The target is a bacterial histidine kinase.

Target sequence: MSDTERQPEIWLMGLGCEEERSATVRAYLQHAGYRVVCRAIAEFGDVKPLGAVLDVSPFANDGWGILLDLKGNPATRDVPVLPVYLSQEGKVGGIFPVAGFFTLPIDPDYLMKKLTVLGLTDDVDTWDLQVMVVSKRGEENVAKAITSLGFEVVNAYTGKEAVALATTGRPYLVFCSVMLPDMSAFELMERFRLFPQVRNVPFFVMVKDAMKDGERIALSRQVEHLVRKKEISRDEFVAYLRRRG

Starting minibinder sequence: SVMAEIVRIALELIAQSDVISFEEIKERLKRRLGGDFLARGVLRNLRRSHRDSFTRSQLAALVVEVMSSMAEYFAGPDEKPEVSRLLDRLAEHI

The two are predicted to dock like this:
């Protein structure tokens, strides 16, 4: 077989390739060996992408709306999404590697698929695995579904509460509403990184399938607060990509 | 459906014995359903009771509780009527 290498395709979403703001992240992705395709909507060409890099900054062209479109369509739901913050000048200001996204109300088949991929189903003898669910009070349907599967579920209702419980409970994985009363799921992820026992706990982020414009703006502003003063370098960005696949 | 099969297995086990061990339930589920995700969920729930064995009434009560909860979130609309009928049958043994 003479067909030895093909560049995997990565979608860049939330902005166009003609925008100067896209130049740095496109160069980072090309350096990592990806073929970059800028897409405005979640429509397949002939080839499935390996993943999507999604600008969730306030300067993006409805980045959160694009996420909802991707995850609401069974055909594109499985495309992994890496949220990034691209500054107005095109600097990579933030990178937010979640384990995945769920739209709410949760699709039970998709939930089972993701839990199966994580290997949570393979050993009955590990039934003490703790799952943390961080959501607003009264939004506990996901916690109840996971509890019905026999997992130990710990509920938290704010990001501060989640940190406190996680440092003593050592959850195996976290389901977190994208927006909590006190912080975003992405801020909570950054706070978890401060504690060795939970630094690498995978986060599934839960997003309502019909966020209002005000909610999308608030979320973008919350993500903006996490932007680093120093630009994320090419080597740092590629290290994220190569570690995460 | 896998949920219906789980309830049928519970009915069979209760019919065969006055006392059913956790290991017997685990082995029967593995034989009929393999490593099925929902079957493993039932086993997790039964293990959380901290019992090595169950009377007919205990097993029926736990399986009805577990499967009713699980079916609420994981049973498709086409599955629910059959699962509900089987759970009603199992509940007669409580």
């Amino acid at each position: 077989m003479s067909d030895t290498e093909r560049q995997p395709e990565i979608w860049l979403m939330g902005l166009g390739c003609e925008e100067e703001r896209s130049a740095t992240v496109r160069a980072y992705l090309q350096h990592a060996g990806y073929r970059v395709v800028c897409r405005a909507i979640a429509e397949f060409g002939d080839v499935k992408p390996l993943g999507a890099v999604l600008d969730v900054s306030p300067f993006a062209n409805d980045g959160w709306g694009i996420l909802l479109d991707l995850k609401g369509n069974p055909a594109t739901r499985d495309v992994p999404v890496l949220p990034v913050y691209l500054s107005q000048e095109g600097k990579v200001g933030g990178i937010f590697p979640v384990a995945g996204f769920f739209t709410l109300p949760i699709d039970p088949d998709y939930l089972m698929k993701k839990l199966t991929v994580l290997g949570l189903t393979d050993d009955v003898d590990t039934w003490d695995l703790q799952v943390m669910v961080v959501s607003k009070r009264g939004e506990e349907n996901v916690a109840k579904a996971i509890t019905s599967l026999g997992f130990e579920v710990v509920n938290a209702y704010t990001g501060k509460e989640a940190v406190a419980l996680a440092t003593t409970g050592r959850p195996y994985l976290v389901f977190c509403s994208v927006m909590l009363p006190d912080m975003s799921a992405f801020e909570l992820m950054e706070r978890f990184r401060l504690f060795p026992q939970v630094r690498n706990v995978p986060f599934f982020v839960m997003v309502k399938d019909a966020m209002k414009d005000g909610e999308r703006i608030a979320l973008s502003r919350q993500v903006e607060h996490l932007v680093r003063k120093k630009e994320i370098s090419r080597d740092e960005f590629v290290a994220y990509l190569r570690r995460r696949g | 459906s896998v949920m219906a099969e789980i309830v049928r297995i519970a009915l069979e086990l209760i019919a065969q014995s006055d006392v059913i061990s956790f290991e017997e339930i685990k082995e029967r589920l593995k034989r009929r359903l393999g490593g099925d995700f929902l079957a493993r969920g039932v086993l997790r729930n039964l293990r959380r009771s901290h019992r090595d064995s169950f009377t007919r009434s205990q097993l029926a009560a736990l399986v009805v509780e577990v499967m009713s909860s699980m079916a609420e979130y994981f049973a498709g609309p086409d599955e629910k009527p059959e699962v509900s009928r089987l759970l009603d049958r199992l509940a007669e043994h409580i």

All structures and binding effects here are computed rather than measured, so they may be mistaken.

## Variant 1: F37R, L38E, R44N

Problem: What happens when F37R, L38E and R44N enter the binder's third helix together?

Solution: The variant scores far below the starting design, which remains the baseline. Originally, binder Phe37 and Leu38 rest against target Met112, with Phe37 also reaching target Leu115, Thr121 and Leu149. Binder Arg44 lies against target Trp127, Gly150 and Phe151 and hydrogen-bonds to the Leu149 backbone. The variant has no reliable placement. Charges probably suit the greasy patch poorly, but the loss of Arg44 could matter as much.

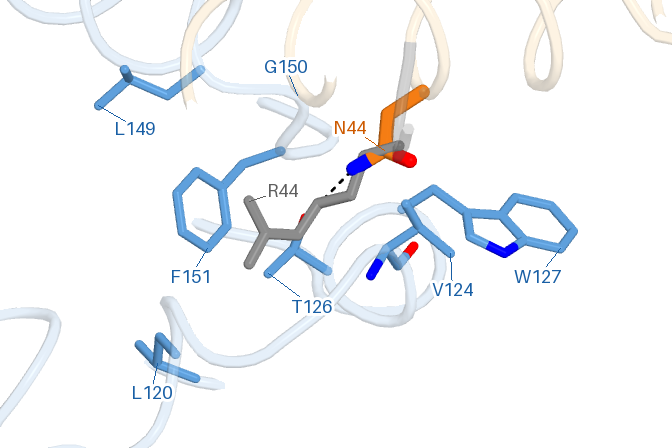
R44N near target Trp127, Leu149 and Phe151, with the old side chain gray, the new one orange and target residues blue. Dashes in these pictures mark polar contacts in a single prediction; the text follows the consensus of the predictions, so the two can differ.

## Variant 2: D36S

Problem: Does D36S, in the binder loop just before helix 3, make a difference?

Solution: It is predicted to stabilize the complex and joins the baseline. Neither aspartate nor serine touches the target consistently, so the contacts do not explain the gain.

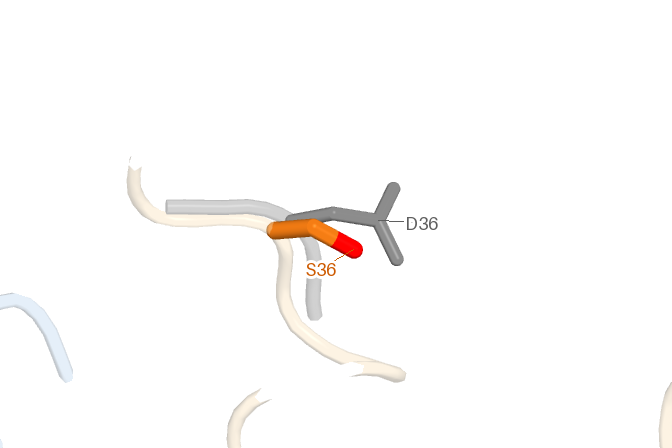
D36S, with no target residue close enough to be drawn.

## Variant 3: K26V, L43F, N45P

Problem: How does the binder fare with K26V in helix 2 plus L43F and N45P in helix 3?

Solution: It falls far below the baseline, and its position becomes uncertain. In the baseline, binder Leu43 touches target Trp127, binder Asn45 hydrogen-bonds to the backbone of target Ser148, and binder Lys26 has no lasting contact. Proline cannot donate that bond and tends to break helices, making it a plausible but unproven culprit.

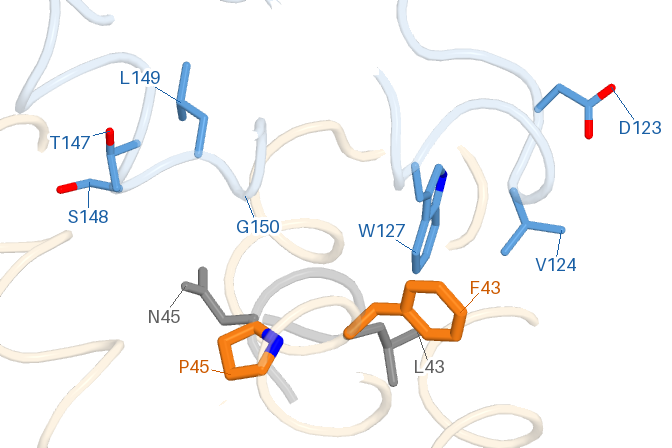
L43F and N45P near target Val124, Trp127 and Ser148.

## Variant 4: Y73N

Problem: What does Y73N do in the binder's fourth helix?

Solution: It is predicted to destabilize the complex greatly and is dropped. Binder Tyr73 lies against target Lys144 and Ala145, whereas asparagine reaches only Ala145. Binder Arg48 also loses touch with target Gly150. The small amide probably cannot cover the surface that the ring does.

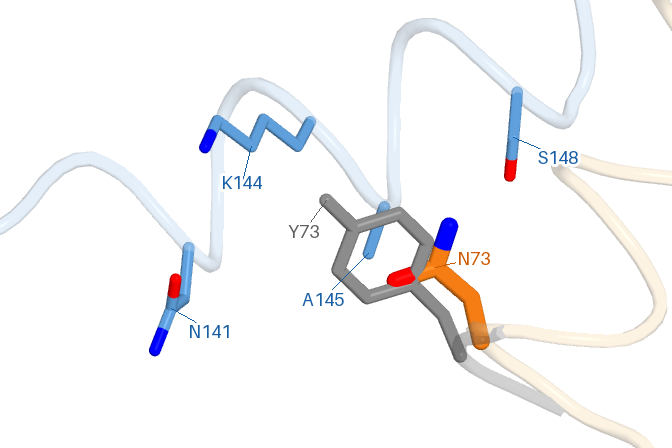
Y73N near target Asn141, Lys144 and Ala145.

## Variant 5: N45F

Problem: How does binder helix 3 respond to N45F?

Solution: The score drops far below the baseline, so Asn45 stays. Phenylalanine's side chain cannot reproduce the hydrogen bond to the backbone of target Ser148, and no dependable arrangement emerges. This suggests a need for a small polar group here.

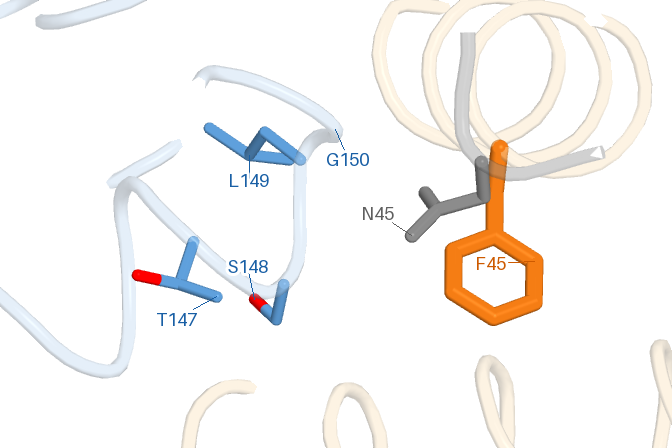
N45F near target Thr147, Ser148 and Leu149.

## Variant 6: R40I

Problem: What follows when R40I removes a positive charge from binder helix 3?

Solution: Predicted stability is about unchanged, and the baseline stands. Isoleucine still touches target Thr121 but gives up arginine's hydrogen bond to its backbone. Gains elsewhere may compensate: binder Arg44 bonds to the backbone of target Leu120, while binder Leu43 and Arg48 meet target Val124 and Trp127, respectively.

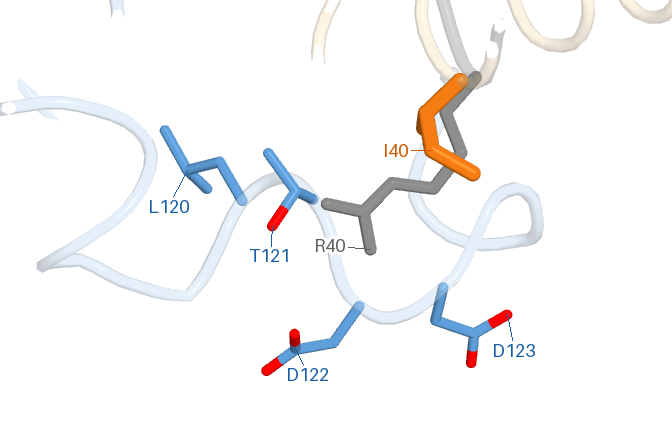
R40I near target Leu120, Thr121 and Asp122.

## Variant 7: L38F

Problem: Does the larger side chain of L38F matter in binder helix 3?

Solution: The variant scores roughly level with the baseline and is not kept. The side chain trades target Met112 for Leu149, another hydrophobic partner. Binder Asn45, Val66 and Tyr73 gain contacts with target Thr147, Ser148 and Asn141, respectively, while binder Arg44 loses target Phe151 and binder Tyr73 loses target Lys144. These exchanges appear to cancel.

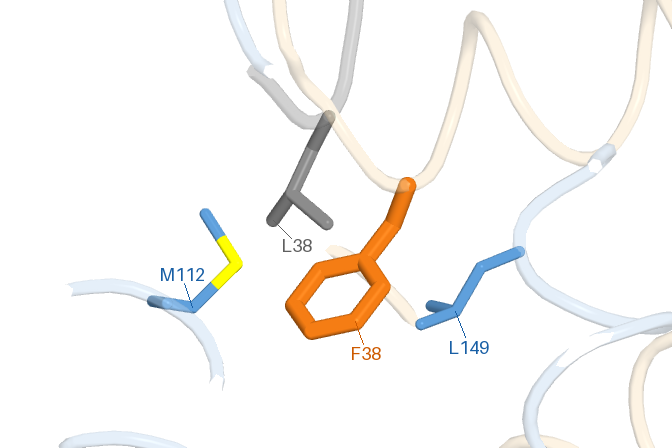
L38F near target Met112 and Leu149.

## Variant 8: R44Y

Problem: What is the effect of R44Y, which puts an aromatic ring on binder helix 3?

Solution: A large destabilization is predicted, and Arg44 stays. The variant cannot be placed with confidence. Arginine lies along target Trp127 and Phe151 while bonding to the Leu149 backbone, and the stiffer tyrosine probably cannot do both.

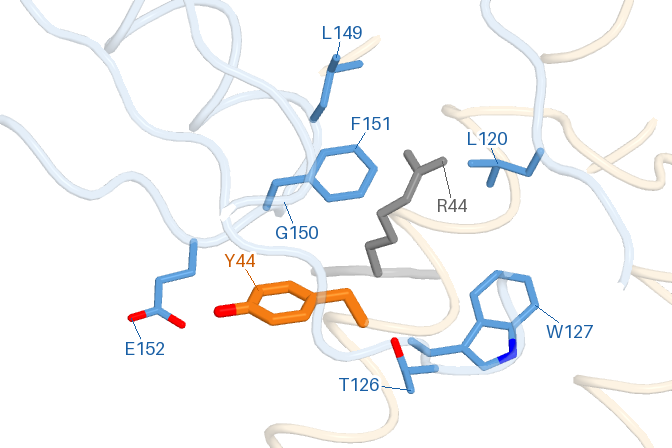
R44Y near target Trp127, Leu149 and Phe151.

## Variant 9: R40K

Problem: How does R40K, which preserves the charge on binder helix 3, compare?

Solution: It scores above the baseline and is carried forward with D36S. Lysine no longer nestles against target Thr121, but it keeps the hydrogen bond to that backbone and adds a salt bridge with target Asp122. Since uncharged isoleucine roughly matches arginine here, the gain plausibly comes from this new pairing rather than from charge alone.

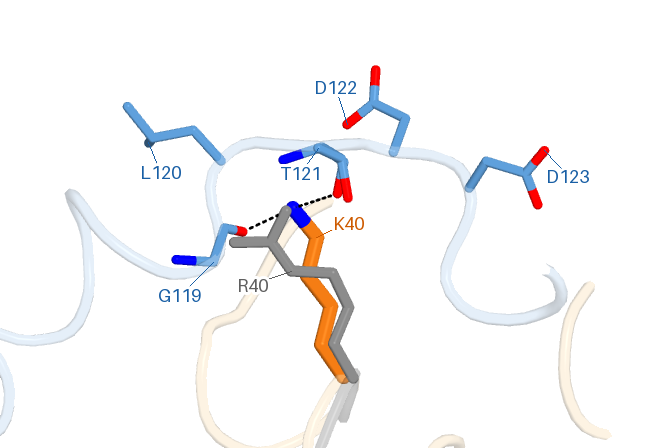
R40K near target Thr121, Asp122 and Asp123.

## Variant 10: L38F, R44L, F74Q

Problem: What comes of combining L38F and R44L in binder helix 3 with F74Q in helix 4?

Solution: The combination is predicted to destabilize the complex severely and is discarded, with no clear binding geometry. In the baseline, binder Phe74 sits among target Pro108, Leu111, Met112, Ala145 and Leu149, a nonpolar setting that probably disfavors glutamine. Leucine also cannot make the hydrogen bond of binder Arg44. L38F alone is about neutral in variant 7, so suspicion falls on the other two.

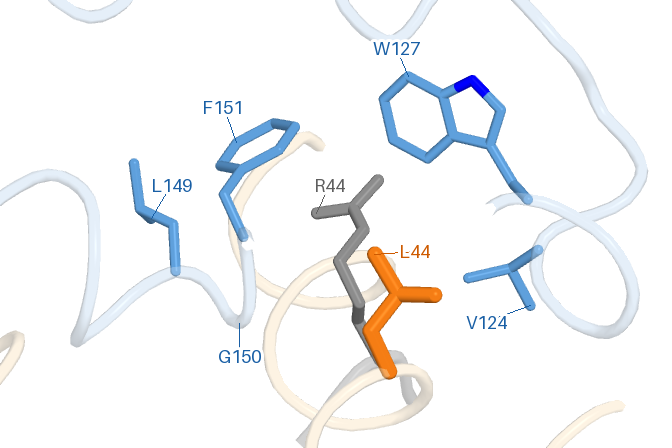
R44L near target Trp127, Leu149 and Phe151, with the variant laid onto the earlier design's pose.

## Variant 11: R44E

Problem: What if R44E reverses a charge on binder helix 3?

Solution: The result lands far below the baseline and is set aside, again without a trustworthy placement. Glutamate cannot donate a hydrogen bond to the backbone of target Leu149, and its negative charge is probably a poor partner for the rings of target Trp127 and Phe151.

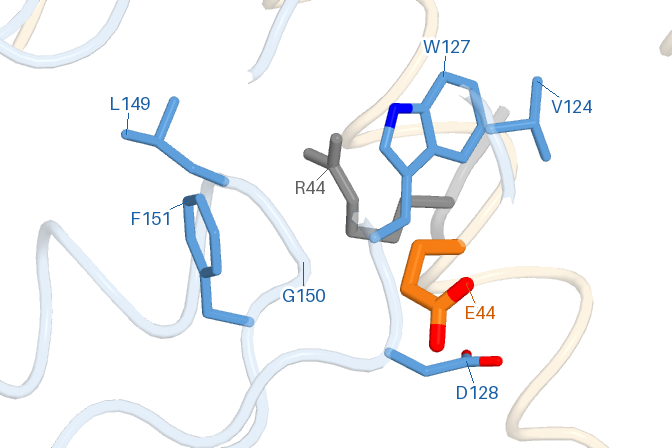
R44E near target Trp127, Asp128 and Phe151.

## Variant 12: R44T, Y73F, F74H

Problem: Where do R44T, Y73F and F74H, spanning helices 3 and 4, leave the binder?

Solution: It scores far below the baseline, which stands, and finds no convincing fit. Threonine lacks arginine's reach toward target Trp127, and histidine brings polarity to the patch around target Leu111. Y73F removes only a hydroxyl from the ring beside target Lys144 and Ala145. Their separate effects are unknown.

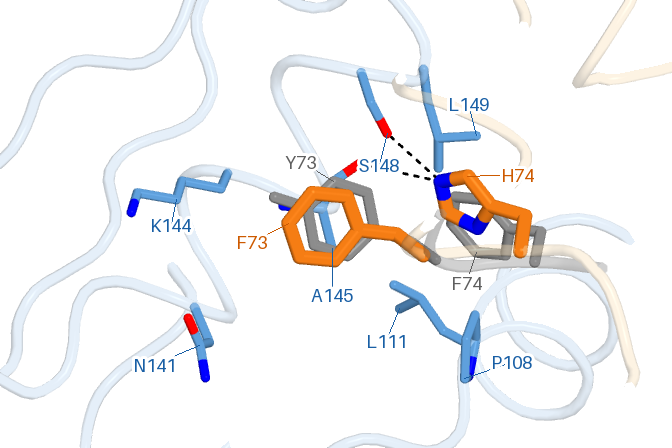
F74H and Y73F near target Pro108, Leu111, Lys144 and Ala145.

## Variant 13: F22Y, R48E, V66A

Problem: How do F22Y, R48E and V66A, in binder helices 2, 3 and 4, play out?

Solution: Together they are predicted to destabilize the complex sharply, and none is kept. Binder Phe22 and Val66 have no persistent target contact, and binder Arg48 only grazes target Gly150, Phe151 and Glu152. The variant's placement is unresolved, so contacts explain little. Repulsion from target Glu152 or disturbed packing within the binder are possibilities.

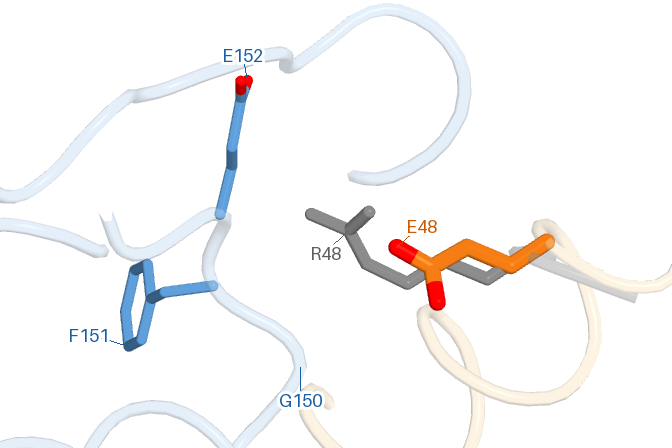
R48E near target Gly150, Phe151 and Glu152, with the variant laid onto the earlier design's pose.

## Variant 14: M70E

Problem: What does adding a charge to binder helix 4 through M70E do?

Solution: It puts the variant far below the baseline, so Met70 remains. Methionine rests on target Ser148, whereas glutamate forms a salt bridge with target Arg243 in a different binding arrangement. That bridge apparently cannot make up for leaving the original fit.

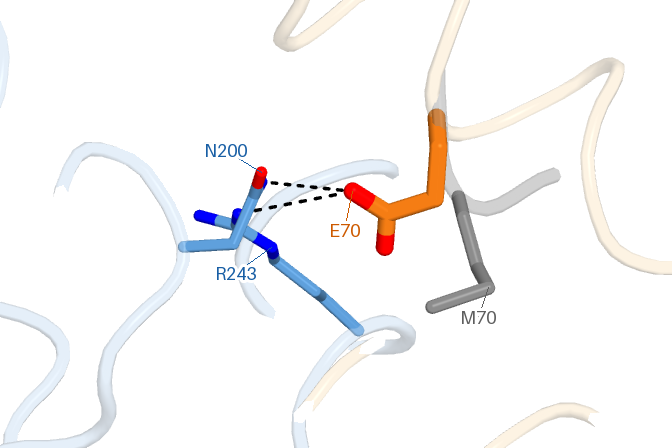
M70E near target Asn200 and Arg243, with the old binder laid onto the new pose.

## Variant 15: F37I, L38F, R48K

Problem: What happens when binder helix 3 takes F37I, L38F and R48K together?

Solution: The trio is predicted to stabilize the complex and enters the baseline. Binder Ile37 keeps target Met112 and Leu149, gives up Leu115 and Phe151, and picks up Leu111. Binder residue 38 moves from target Met112 to Pro108. Binder Lys48 rests on target Gly150 and bonds to its backbone, where arginine only brushes past.

In helix 4, binder Met70 gains target Leu149. Binder Tyr73 leaves target Lys144, reaches Pro105 and hydrogen-bonds to the Ile106 backbone, while binder Phe74 loses target Met112. The reshaped hydrophobic pair may seat both helices better, but no single substitution can be credited.

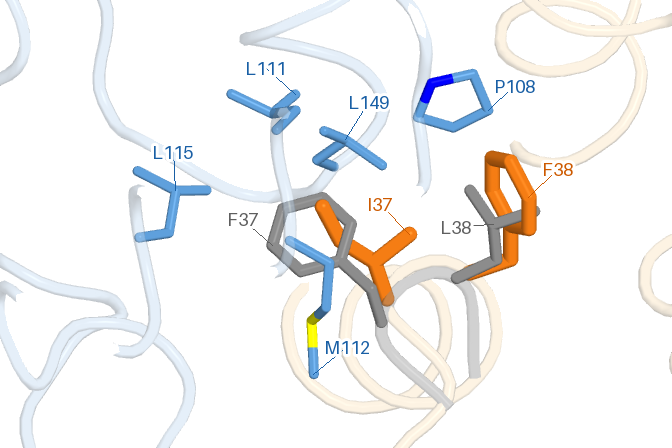
F37I and L38F near target Pro108, Leu111, Met112 and Leu149, with the old binder laid onto the new pose.

## Variant 16: R47K

Problem: Does R47K in binder helix 3 change anything?

Solution: It scores about even with the baseline and is not adopted. Arginine has no regular target partner, while lysine forms a salt bridge with target Asp125. Such bridges often add little when water competes for the charges, which may apply here.

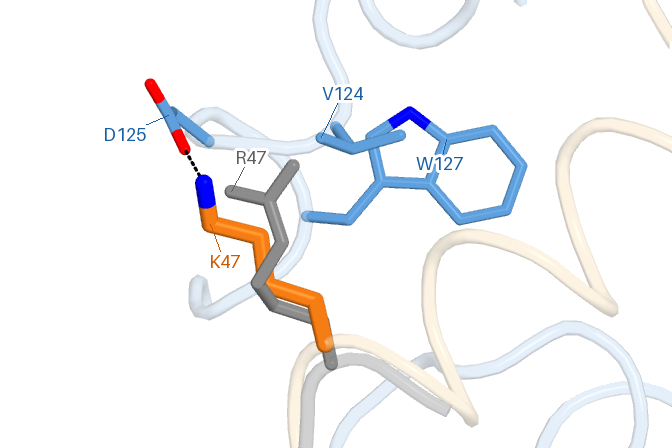
R47K near target Val124, Asp125 and Trp127.

## Variant 17: Y73N

Problem: How does Y73N in binder helix 4 behave on the current baseline?

Solution: It is again predicted to destabilize the complex greatly, and Tyr73 stays. Tyrosine now touches target Pro105, Ile106, Asn141, Val142 and Ala145 and bonds to the Ile106 backbone. Asparagine retains only Ala145. The binder shifts, with its Ile37 and Phe38 changing hydrophobic partners, which suggests that the ring helps position the whole interface.

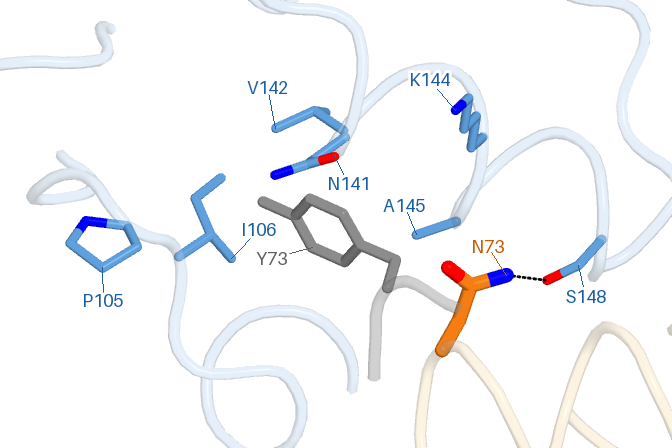
Y73N near target Pro105, Ile106, Val142 and Ala145.

## Variant 18: N45R

Problem: What does the longer, charged side chain of N45R do in binder helix 3?

Solution: The variant scores far below the baseline and is dropped. The hydrogen bond to the backbone of target Ser148 disappears, and arginine finds no stable partner. Binder Ile37 trades target Leu111 and Leu149 for Thr121, while binder Phe38 trades target Pro108 for Met112 and Leu149. Arginine can donate hydrogen bonds, so the likely difficulty, as with phenylalanine, includes size.

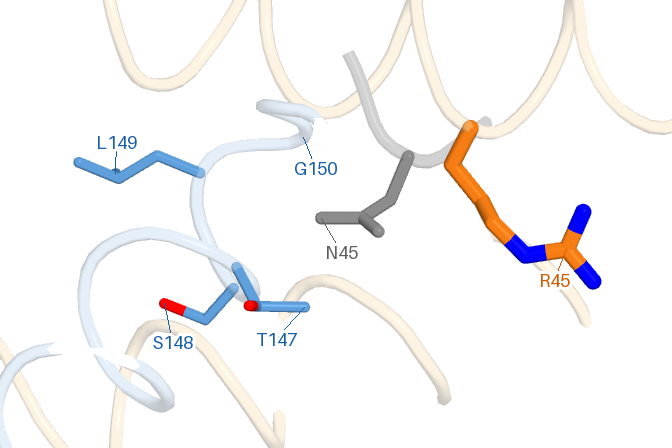
N45R near target Thr147, Ser148 and Gly150.

## What the target wants

The best design is variant 15, which carries D36S, F37I, L38F, R40K and R48K. It scores far above the start, and its interface is predicted with confidence.

Final sequence: SVMAEIVRIALELIAQSDVISFEEIKERLKRRLGGSIFAKGVLRNLRKSHRDSFTRSQLAALVVEVMSSMAEYFAGPDEKPEVSRLLDRLAEHI

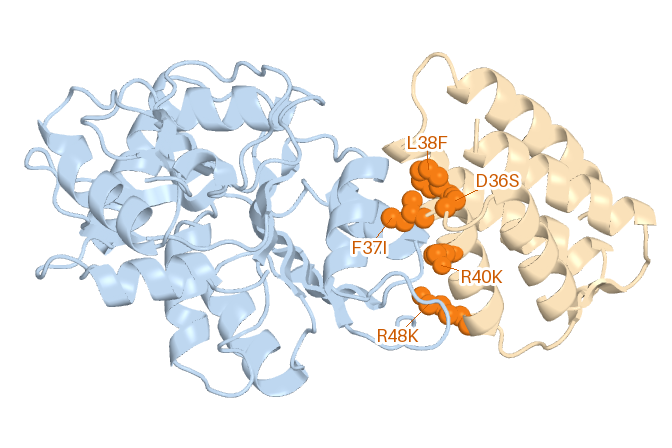
The final complex, with the target pale blue, the binder pale orange and side chains that differ from the start as orange spheres.

The predictions favor a binder whose third and fourth helices cover the target's nonpolar patch around Pro108, Leu111, Met112, Ala145 and Leu149. Binder Ile37, Phe38, Met70 and Phe74 supply the hydrophobic side chains, while Tyr73 adds a large ring and a hydrogen bond to the backbone of target Ile106.

Beside that patch, they favor donors that reach the target's backbone. Binder Arg44 bonds to target Leu120 and Leu149 while lying against Trp127 and Phe151, and the compact binder Asn45 bonds to target Ser148. Every variant that replaces either scores far lower. Lysine is favored at binder position 40, where it bonds to target Thr121, although its salt bridge with Asp122 is absent from the final model. Binder Lys48 is supported only as part of a combination, and Ser36 helps without a steady contact.

The predictions argue against replacing binder Arg44 or Asn45, shrinking Tyr73 to asparagine, or making position 70 acidic. Less directly, because these changes come in groups, they also discourage charged or polar residues at binder positions 37, 38 and 74, and a negative charge at 48.